# Substitutions in a minibinder against a bacterial iron-containing alcohol dehydrogenase

Target, a bacterial iron-containing alcohol dehydrogenase: MPTGGDAQVREAMMLAATQADIAFSNSSVALVHGVSRPIGAHFHIAHGLSNAMLFPAVTAFSVHAAPGRYADCARALGAAAITDGDTAAADKLVDALGSLCRDLAVPTPHDYGIDQDEWNCLTPIMAEQALASGSPANNPVVPTADEILELYSRIYA

Starting binder: SNLTPEQKAAVRGRFRLYGLMYRMNLQAIEEDPDDEGAKEAAEAYMELFKQLIKDHPEEFEELMNQ

This is the structural model for those sequences.
């Protein structure tokens, strides 16, 4: 008998993702992934950790372009009440992602031990690499290289 | 469990976020099967989800029965 526990956990995770999934979240996921890859490439950080470092900031960047879809996600995640207006609910999603990262002790790049001068030196080329990947083009708002650089600056802490 | 309804909702939200992060990395693997970073991340989120089940079994059951 194969190990049913991992298969059952995988099915539960996909159901949980579906409960979180509002039609638009896949676009935000593409941007998170695209800006995350250069972090791993330059600083040898696991992709999941760098995704977590970026997810609140990328979501904050994106919510105003599609507040209704992010609001639906917030309601499905239990971060917002069904009665909240869309702008308030979308803001609560961003707050919930930040709080979850703090509760799970997701380090900032600074807390992880990345040198500030090295970060500042590499993030301009990392922003160009993220754009060249093509993933940012699928986001509800397509960032410029300068906006990606600002995302990297904001998460450094 | 001794959790308040608000605390239970927060735990269910954590399950859902881990699920979303896991699916994001599965999609990356589908687009590039050689993306070892995405494979490692998917495994990490599965382990976090398993730990969350262990720590919050009642909230897990509630999540799965919605």
């Amino acid at each position: 008998m194969p190990t049913g526990g991992d298969a059952q956990v995988r099915e539960a995770m996909m159901l949980a993702a579906t409960q979180a999934d509002i039609a638009f979240s896949n676009s935000s996921v593409a941007l998170v992934h695209g800006v995350s890859r250069p972090i791993g490439a330059h600083f040898h950080i696991a992709h999941g950790l760098s995704n977590a470092m970026l997810f609140p900031a990328v979501t904050a960047f994106s919510v105003h372009a599609a507040p209704g879809r992010y609001a639906d996600c917030a309601r499905a995640l239990g971060a917002a009440a069904i009665t909240d207006g869309d702008t308030a609910a979308a803001d609560k999603l961003v707050d919930a992602l930040g709080s979850l990262c703090r509760d799970l002790a997701v380090p900032t790049p600074h807390d992880y031990g990345i040198d500030q001068d090295e970060w500042n030196c590499l993030t301009p080329i990392m922003a160009e690499q993220a754009l060249a990947s093509g993933s940012p083009a699928n986001n509800p708002v397509v960032p410029t290289a300068d906006e990606i650089l600002e995302l990297y600056s904001r998460i450094y802490a | 469990s001794n959790l308040t309804p608000e605390q239970k909702a927060a735990v269910r939200g954590r399950f859902r976020l881990y699920g979303l992060m896991y699916r994001m990395n599965l999609q990356a693997i589908e687009e590039d099967p050689d993306d070892e970073g995405a494979k490692e991340a998917a495994e990490a989120y599965m382990e976090l989800f398993k730990q969350l089940i262990k720590d919050h079994p009642e909230e897990f059951e509630e999540l799965m029965n919605q």

Every structure and effect described here was predicted by computer, and nothing was measured in the lab.

## Helix 1 and the target's Asp21 and Asp103

The variant p.Arg23Tyr ranked lower than the starting binder, which remained the reference. Arg23, in the binder's helix 1, had rested against target Met14 and Ala17 and formed a salt bridge with Asp21. With tyrosine, the complex could not be placed reliably. A neutral ring cannot form a salt bridge, which may explain the drop.

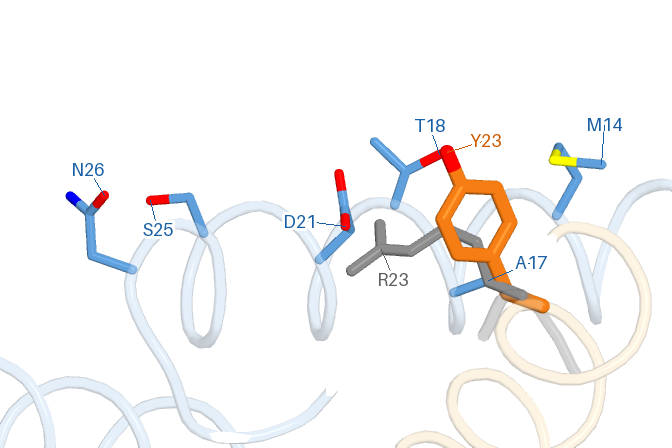
Binder p.Arg23Tyr near target Met14, Ala17 and Asp21, with the old side chain gray, the new one orange and target residues blue. The close-ups each come from a single predicted structure, whose polar contacts are dashed; the description keeps to bonds found in a majority of the models.

With p.Arg14Glu + p.Tyr18Thr, predicted affinity was essentially unchanged, and the pair was not kept. In helix 1, Arg14 had no consistent partner, while glutamate put a like charge near target Asp103. Tyr18 had grazed target Met13, and threonine grazed Met13 and Leu100. Binder Ala9 and Ala10 reached target Gly78, but binder Leu17 lost target Leu100, so gains and losses may have cancelled.

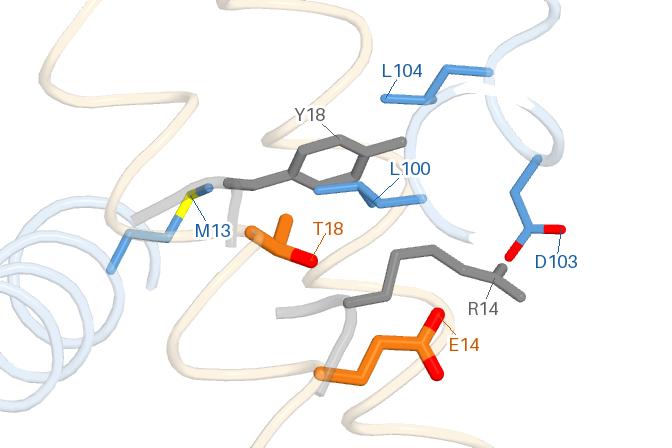
Binder p.Arg14Glu + p.Tyr18Thr with target Met13, Leu100, Asp103 and Leu104.

## Helix 2 and the loop around target Gly48

The substitution p.Ala38Asp had a neutral predicted effect, leaving the reference as it was. Ala38, in helix 2, had only brushed target His47, whereas aspartate hydrogen-bonded to the backbone of Gly48. Carboxylates pair well with backbone NH groups, but they give up bound water to do so, perhaps leaving little net gain here.

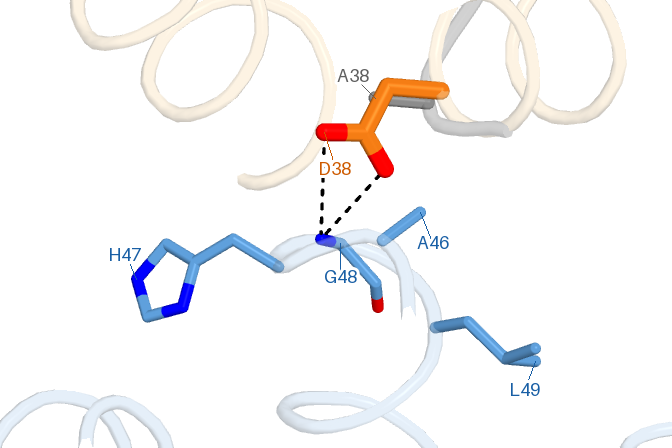
Binder p.Ala38Asp beside target His47 and Gly48, with the old binder laid onto the new pose.

## Charged and nonpolar positions along helix 1

The pair p.Leu17Glu + p.Arg23Lys was predicted to destabilize the complex and was dropped. Binder Leu17 had nestled against target Leu97 and Leu100, a greasy surface poorly suited to a carboxylate. Lysine kept the charge at binder position 23 but lacked arginine's broad hydrogen-bonding group. No dependable pose emerged, and either substitution could have been responsible.

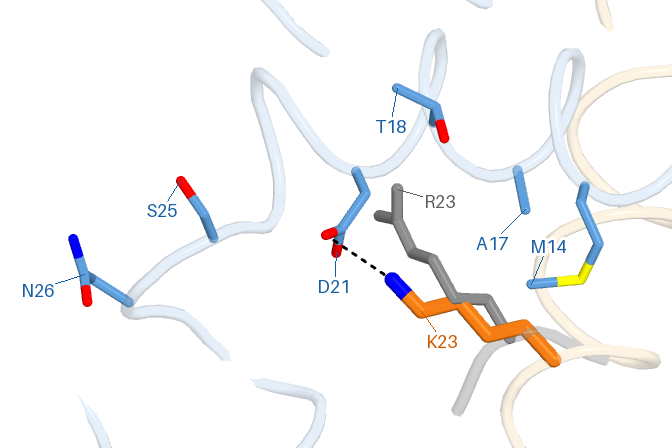
Binder p.Arg23Lys with target Met14, Ala17, Thr18 and Asp21.

Predicted affinity was lower for p.Arg16Gln + p.Arg23Leu, so the reference stood. Binder Arg16 had lain against target Ala16, Gln19 and Leu77, hydrogen-bonding to Gln19 and the Ala76 backbone. Glutamine is shorter, and leucine at position 23 cannot pair with target Asp21. The variant's placement was uncertain, and the two effects could not be separated.

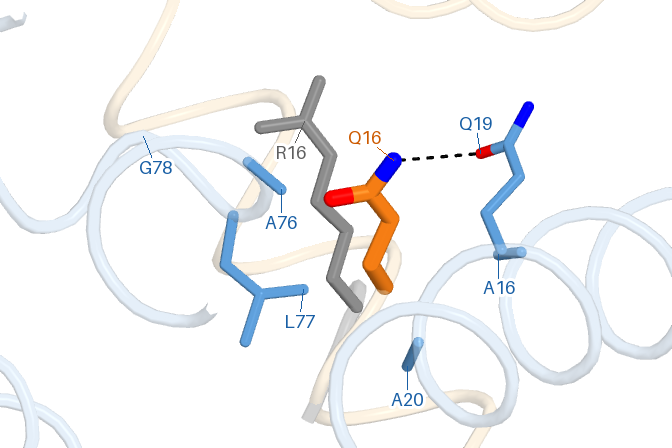
Binder p.Arg16Gln with target Ala16, Gln19, Ala76 and Leu77.

For p.Arg14Leu, the predicted effect was negative, and it was set aside. Binder Arg14 had made no lasting contact, yet leucine left the complex without a trustworthy pose. The contacts did not explain this. Since glutamate had been tolerated in a pair, the position may favor a polar side chain of either charge.

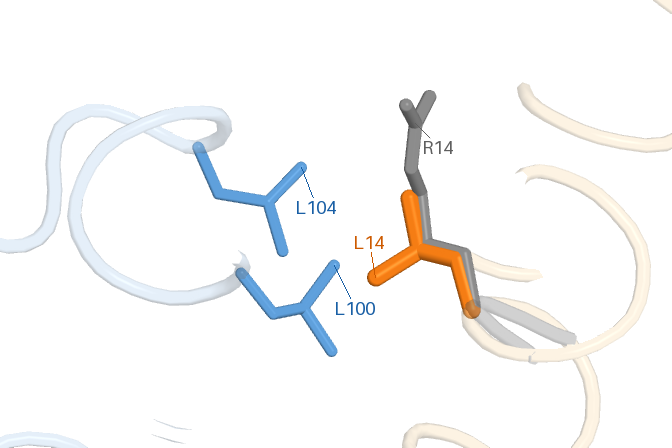
Binder p.Arg14Leu near target Leu100 and Leu104, with the variant laid onto the earlier design's pose.

## Helices 2 and 3 along the target surface

The variant p.Ala41Glu + p.Tyr45His ranked level with the reference and was not adopted. In helix 2, Ala41 had skimmed target Gly48, and Tyr45 had skimmed Met13, Gly48 and Ala52. Glutamate now leaned on target Leu49 and histidine on Leu104. Polar side chains meeting leucines may add little.

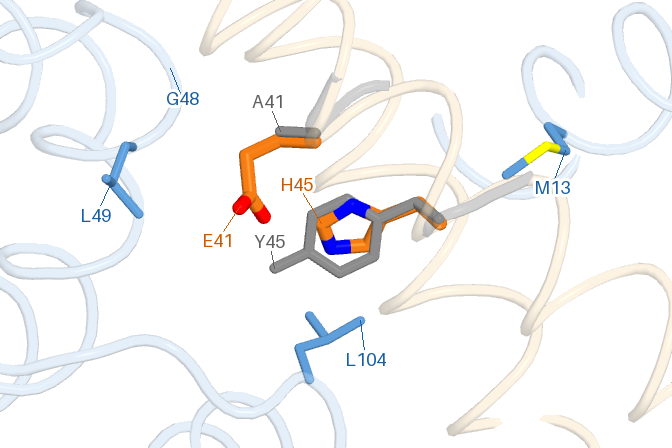
Binder p.Ala41Glu + p.Tyr45His with target Gly48, Leu49 and Leu104, the old binder laid onto the new pose.

Combining p.Glu40Gly + p.Leu63Arg lowered predicted affinity, and neither was kept. Glu40, in helix 2, had no regular partner. Leu63, in helix 3, had rested on target Gln19 and hydrogen-bonded to it through its own backbone. The variant gave no reliable pose. Glycine may have loosened its helix, or arginine may have fitted poorly.

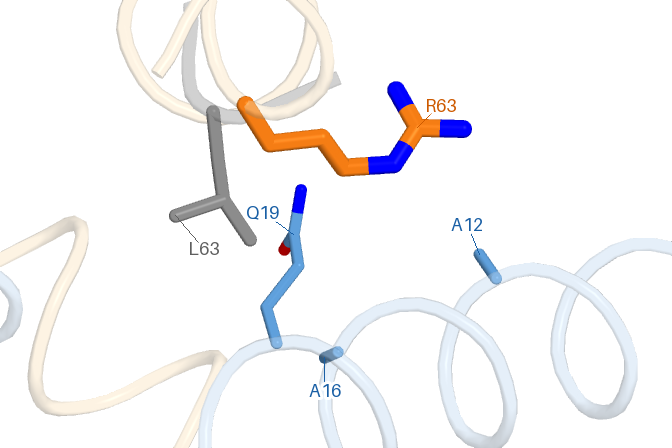
Binder p.Leu63Arg with target Ala12, Ala16 and Gln19.

## Helix 1 against target Phe55 and Leu77

The variant p.Met21Lys + p.Met24Leu ranked lower and was discarded. Binder Met21 had lain against target Asn51 and Phe55, and binder Met24 against target Val29, Val32 and Asn51. The new arrangement could not be modelled with confidence. Lysine brought charge to a largely nonpolar site and leucine replaced a flexible chain with a branched one, so either might have disturbed the fit.

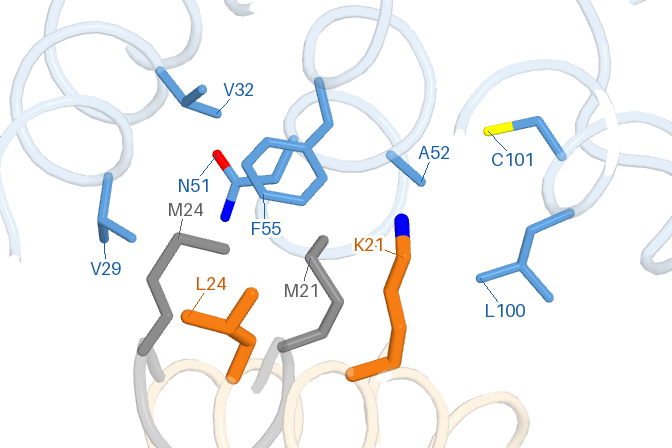
Binder p.Met21Lys + p.Met24Leu with target Val29, Val32, Asn51 and Phe55.

With p.Gly13Val, predicted affinity was higher, and this variant became the reference. Binder Gly13 had scarcely reached target Leu77, while valine covered Leu77, Gly78 and Ala79, probably filling space that glycine left empty. Nearby, binder Arg16 moved its hydrogen bond from the backbone of target Ala76 to that of Leu77 and lost target Ala16. Binder Met21 gained target Ala52.

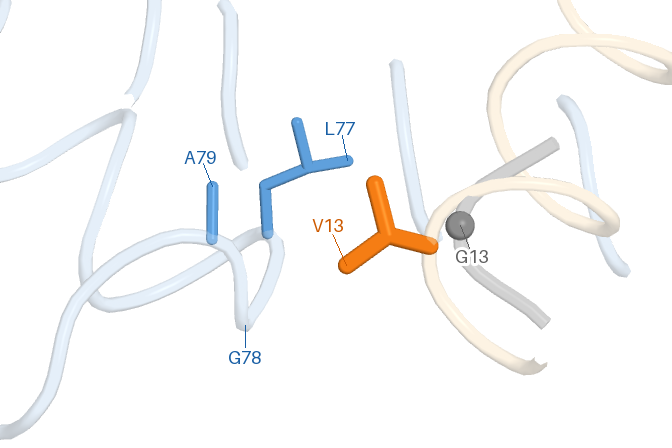
Binder p.Gly13Val with target Leu77, Gly78 and Ala79.

## The target's Ala46 to Gly48 stretch

The pair p.Asn25Ala + p.Ala38Asp was predicted to stabilize the complex and was carried forward. In helix 1, Asn25 had grazed target Gly48, and alanine made no consistent contact. Binder position 38 went from having no stable partner to resting on target Ala46 and His47 and hydrogen-bonding to the backbones of His47 and Gly48. Aspartate alone had been neutral in the starting binder, so the gain may have depended on Ala25, the earlier Val13, or both.

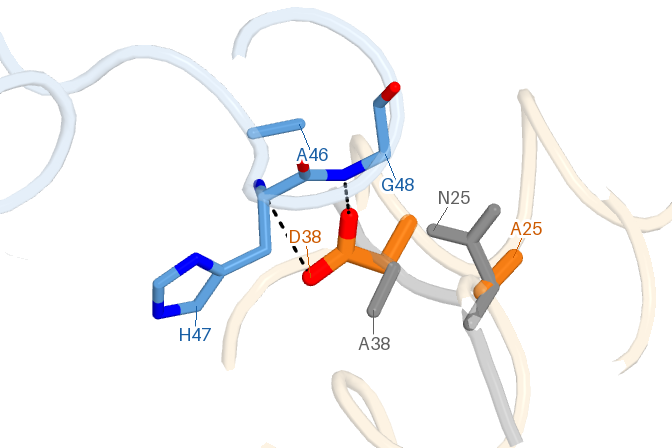
Binder p.Asn25Ala + p.Ala38Asp with target Ala46, His47 and Gly48.

## Side chains facing target Ala16 and Phe55

The substitution p.Leu63Phe left predicted affinity about the same and was not retained. Phenylalanine kept binder position 63 against target Gln19 and added Ala16, but lacked the backbone hydrogen bond to Gln19. Extra surface contact may have offset that loss.

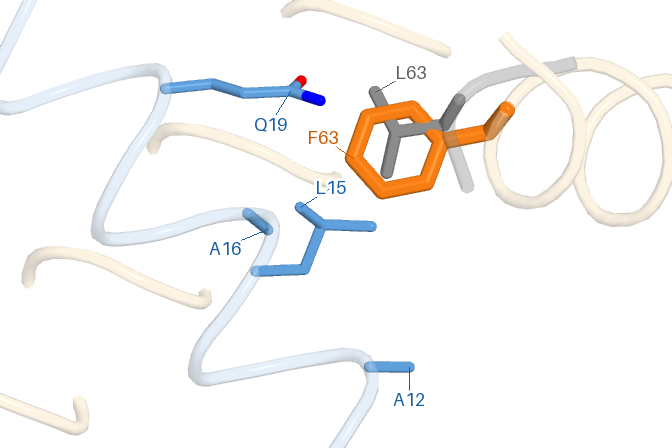
Binder p.Leu63Phe with target Ala12, Ala16 and Gln19.

Predicted affinity was far lower with p.Met21Leu, so methionine stayed. In the reference, binder Met21 spanned target Ala52, Phe55 and Leu100, whereas leucine reached only Leu100. Both residues are nonpolar, so shape was the likely issue: methionine's long, unbranched chain can extend where leucine cannot.

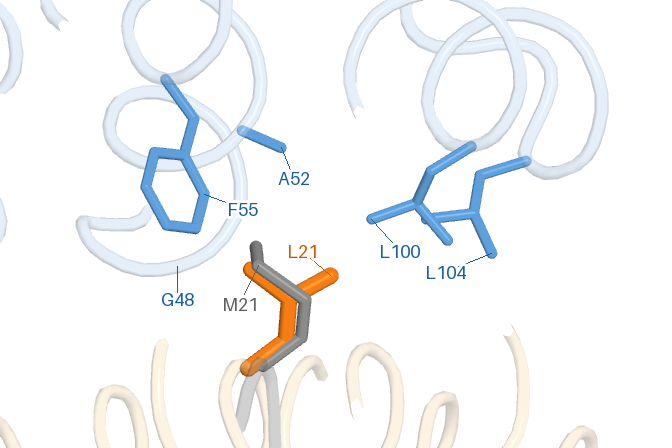
Binder p.Met21Leu with target Ala52, Phe55 and Leu100.

The predicted effect of p.Asp35Ser + p.Phe49Tyr was strongly negative, and the pair was rejected. Asp35, in a binder loop, had brushed target Ala46 and His47, and serine had no steady partner. Phe49, in helix 2, had covered target Ala12, Met13 and Ala16, but tyrosine kept only Met13. Binder Val13 also lost target Leu77, and binder Arg16 and Leu63 loosened their hold on target Gln19. The hydroxyl may have suited this nonpolar patch poorly, although the serine could have contributed.

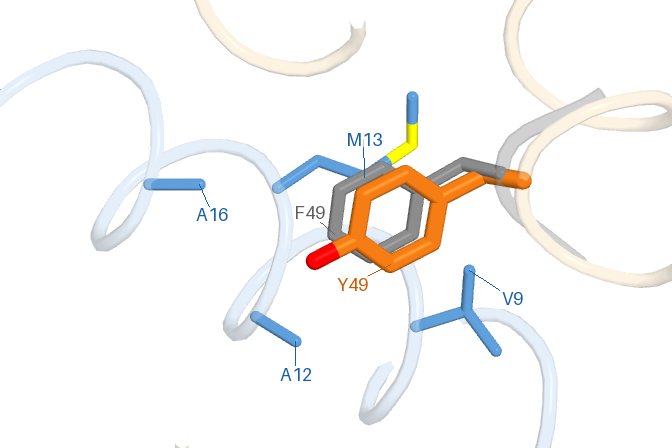
Binder p.Phe49Tyr with target Val9, Ala12, Met13 and Ala16.

On its own, p.Phe49Leu ranked far lower, and the reference held. Like tyrosine, leucine kept target Met13 but lost Ala12 and Ala16. Binder Met46 and Ile53 gained target Val9, while binder Val13 and Arg16 lost target Leu77 and Gln19, respectively. Phenylalanine's flat, wholly nonpolar ring apparently fitted over the small alanines and helped seat the neighboring helix too.

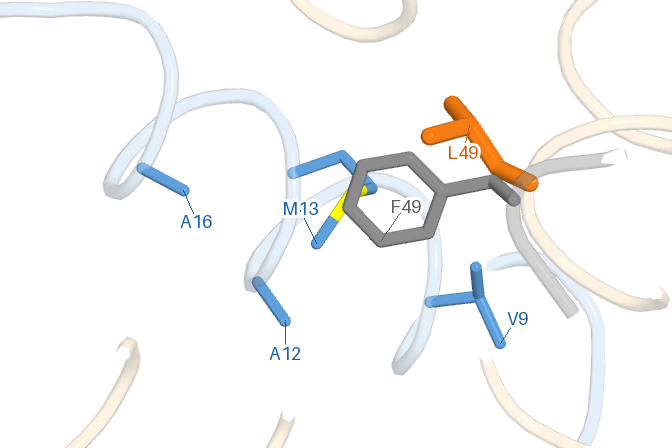
Binder p.Phe49Leu with target Val9, Ala12, Met13 and Ala16.

The variant p.Leu48Ile + p.Leu63Gln showed no clear change in predicted affinity and was not kept. In helix 2, Leu48 had just reached target Leu104, and isoleucine rested on Asp103 and Leu104. Glutamine at binder position 63 still hydrogen-bonded to target Gln19 but no longer packed against it. With the phenylalanine result, this suggested some freedom among uncharged residues there.

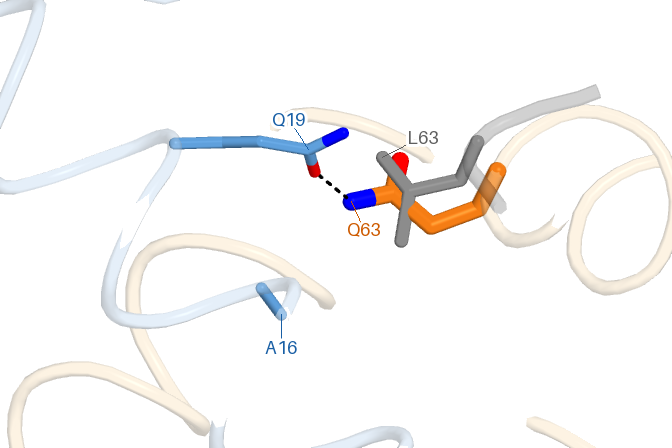
Binder p.Leu63Gln with target Ala16 and Gln19.

## Target Met13 and the interface rim

For p.Tyr22Ile + p.Glu31Gln, predicted affinity was much higher, and this became the reference. In helix 1, Tyr22 had lain across target Arg10, Met13 and Met14, while isoleucine touched only Met13. Glutamine at position 31 gave up a salt bridge with target Arg37. Elsewhere, binder Met21, Ile53 and Leu63 gained target Leu104, Val9 and Ala12, respectively, and some contacts disappeared, including the salt bridge from binder Lys50 to target Asp6. Both edited positions lost contacts, so the benefit may have come from the binder settling differently. Neither substitution could be credited alone.

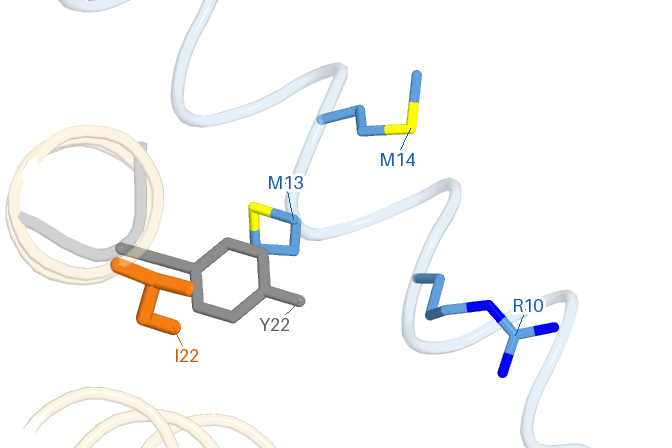
Binder p.Tyr22Ile with target Arg10, Met13 and Met14.

The pair p.Asp35Glu + p.Glu61Ile ranked alongside the reference without replacing it. In the binder's loop, the longer glutamate rested on target Ala46, where aspartate had only skimmed Ala46 and His47. Position 61, in helix 3, had no regular partner before or after, and binder Met24 lost target His33. These small exchanges seemed to balance.

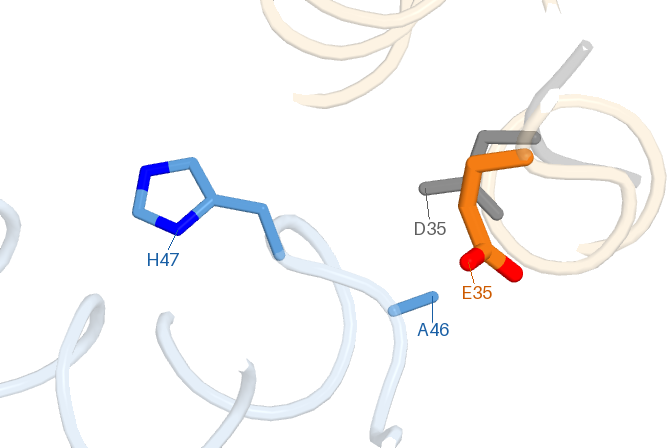
Binder p.Asp35Glu with target Ala46 and His47.

The variant p.Arg14Met + p.Ile22Lys was predicted to destabilize the complex severely and was dropped. In this reference, binder Arg14 formed a salt bridge with target Asp103, which methionine could not replace. Lysine put a charge where binder Ile22 had met the nonpolar target Met13. No credible pose remained, and either change could have caused the decline.

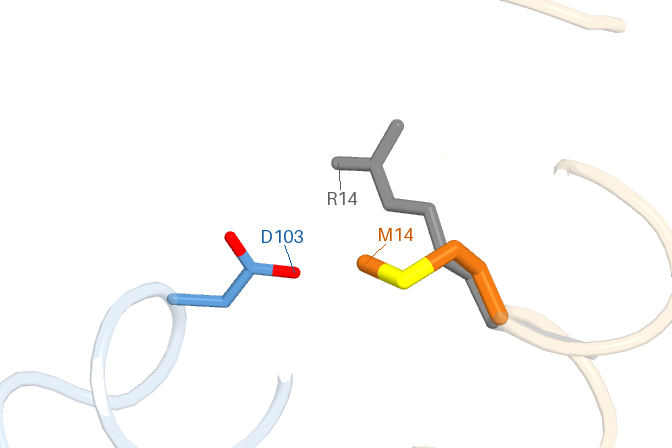
Binder p.Arg14Met near target Asp103, with the variant laid onto the earlier design's pose.

## The whole interface

The best design carried p.Gly13Val + p.Tyr22Ile + p.Asn25Ala + p.Glu31Gln + p.Ala38Asp. It ranked far higher than the starting binder, and its interface was predicted with confidence.

Its sequence: SNLTPEQKAAVRVRFRLYGLMIRMALQAIEQDPDDEGDKEAAEAYMELFKQLIKDHPEEFEELMNQ

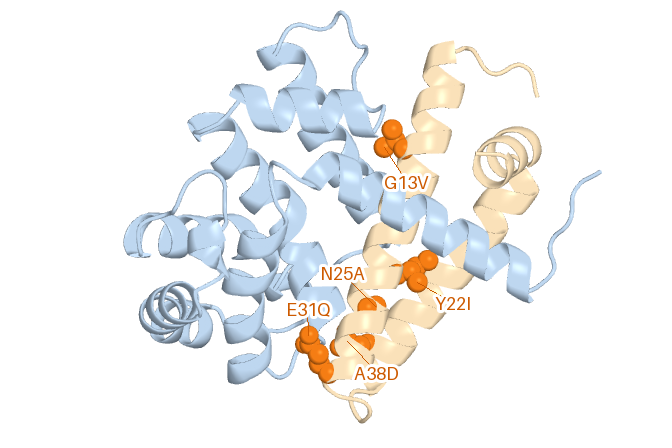
The whole final complex, with the target pale blue, the binder pale orange and side chains that differ from the start as orange spheres.

Overall, the predictions favored closely fitted nonpolar side chains on helices 1 and 2. The clearest cases were binder Met21 against target Ala52, Phe55, Leu100 and Leu104, binder Phe49 over target Ala12, Met13 and Ala16, and binder Val13 on target Leu77 to Ala79. Binder Leu17, Leu20 and Met24 extended this surface, although none was tested alone.

Among polar residues, the predictions favored binder Arg23 facing target Asp21, since every variant that replaced it ranked lower, and a polar residue at binder position 14, where arginine ultimately paired with target Asp103. Binder Arg16 hydrogen-bonded to target Gln19 and the Leu77 backbone. Binder Asp38, which engaged the backbone of target His47 and Gly48, was favored together with Ala25, as Ile22 was with Gln31. Binder positions 41, 45, 48, 61 and 63 tolerated some variation.

The changes to avoid, by these predictions, were leucine at binder positions 14, 21 or 49 and the loss of Arg23. Tyrosine at 49 and charges at 17, 21 or 22 were also suspect, though tested only in pairs. Shape appeared to matter as much as hydrophobicity, and added contacts did not reliably raise predicted affinity.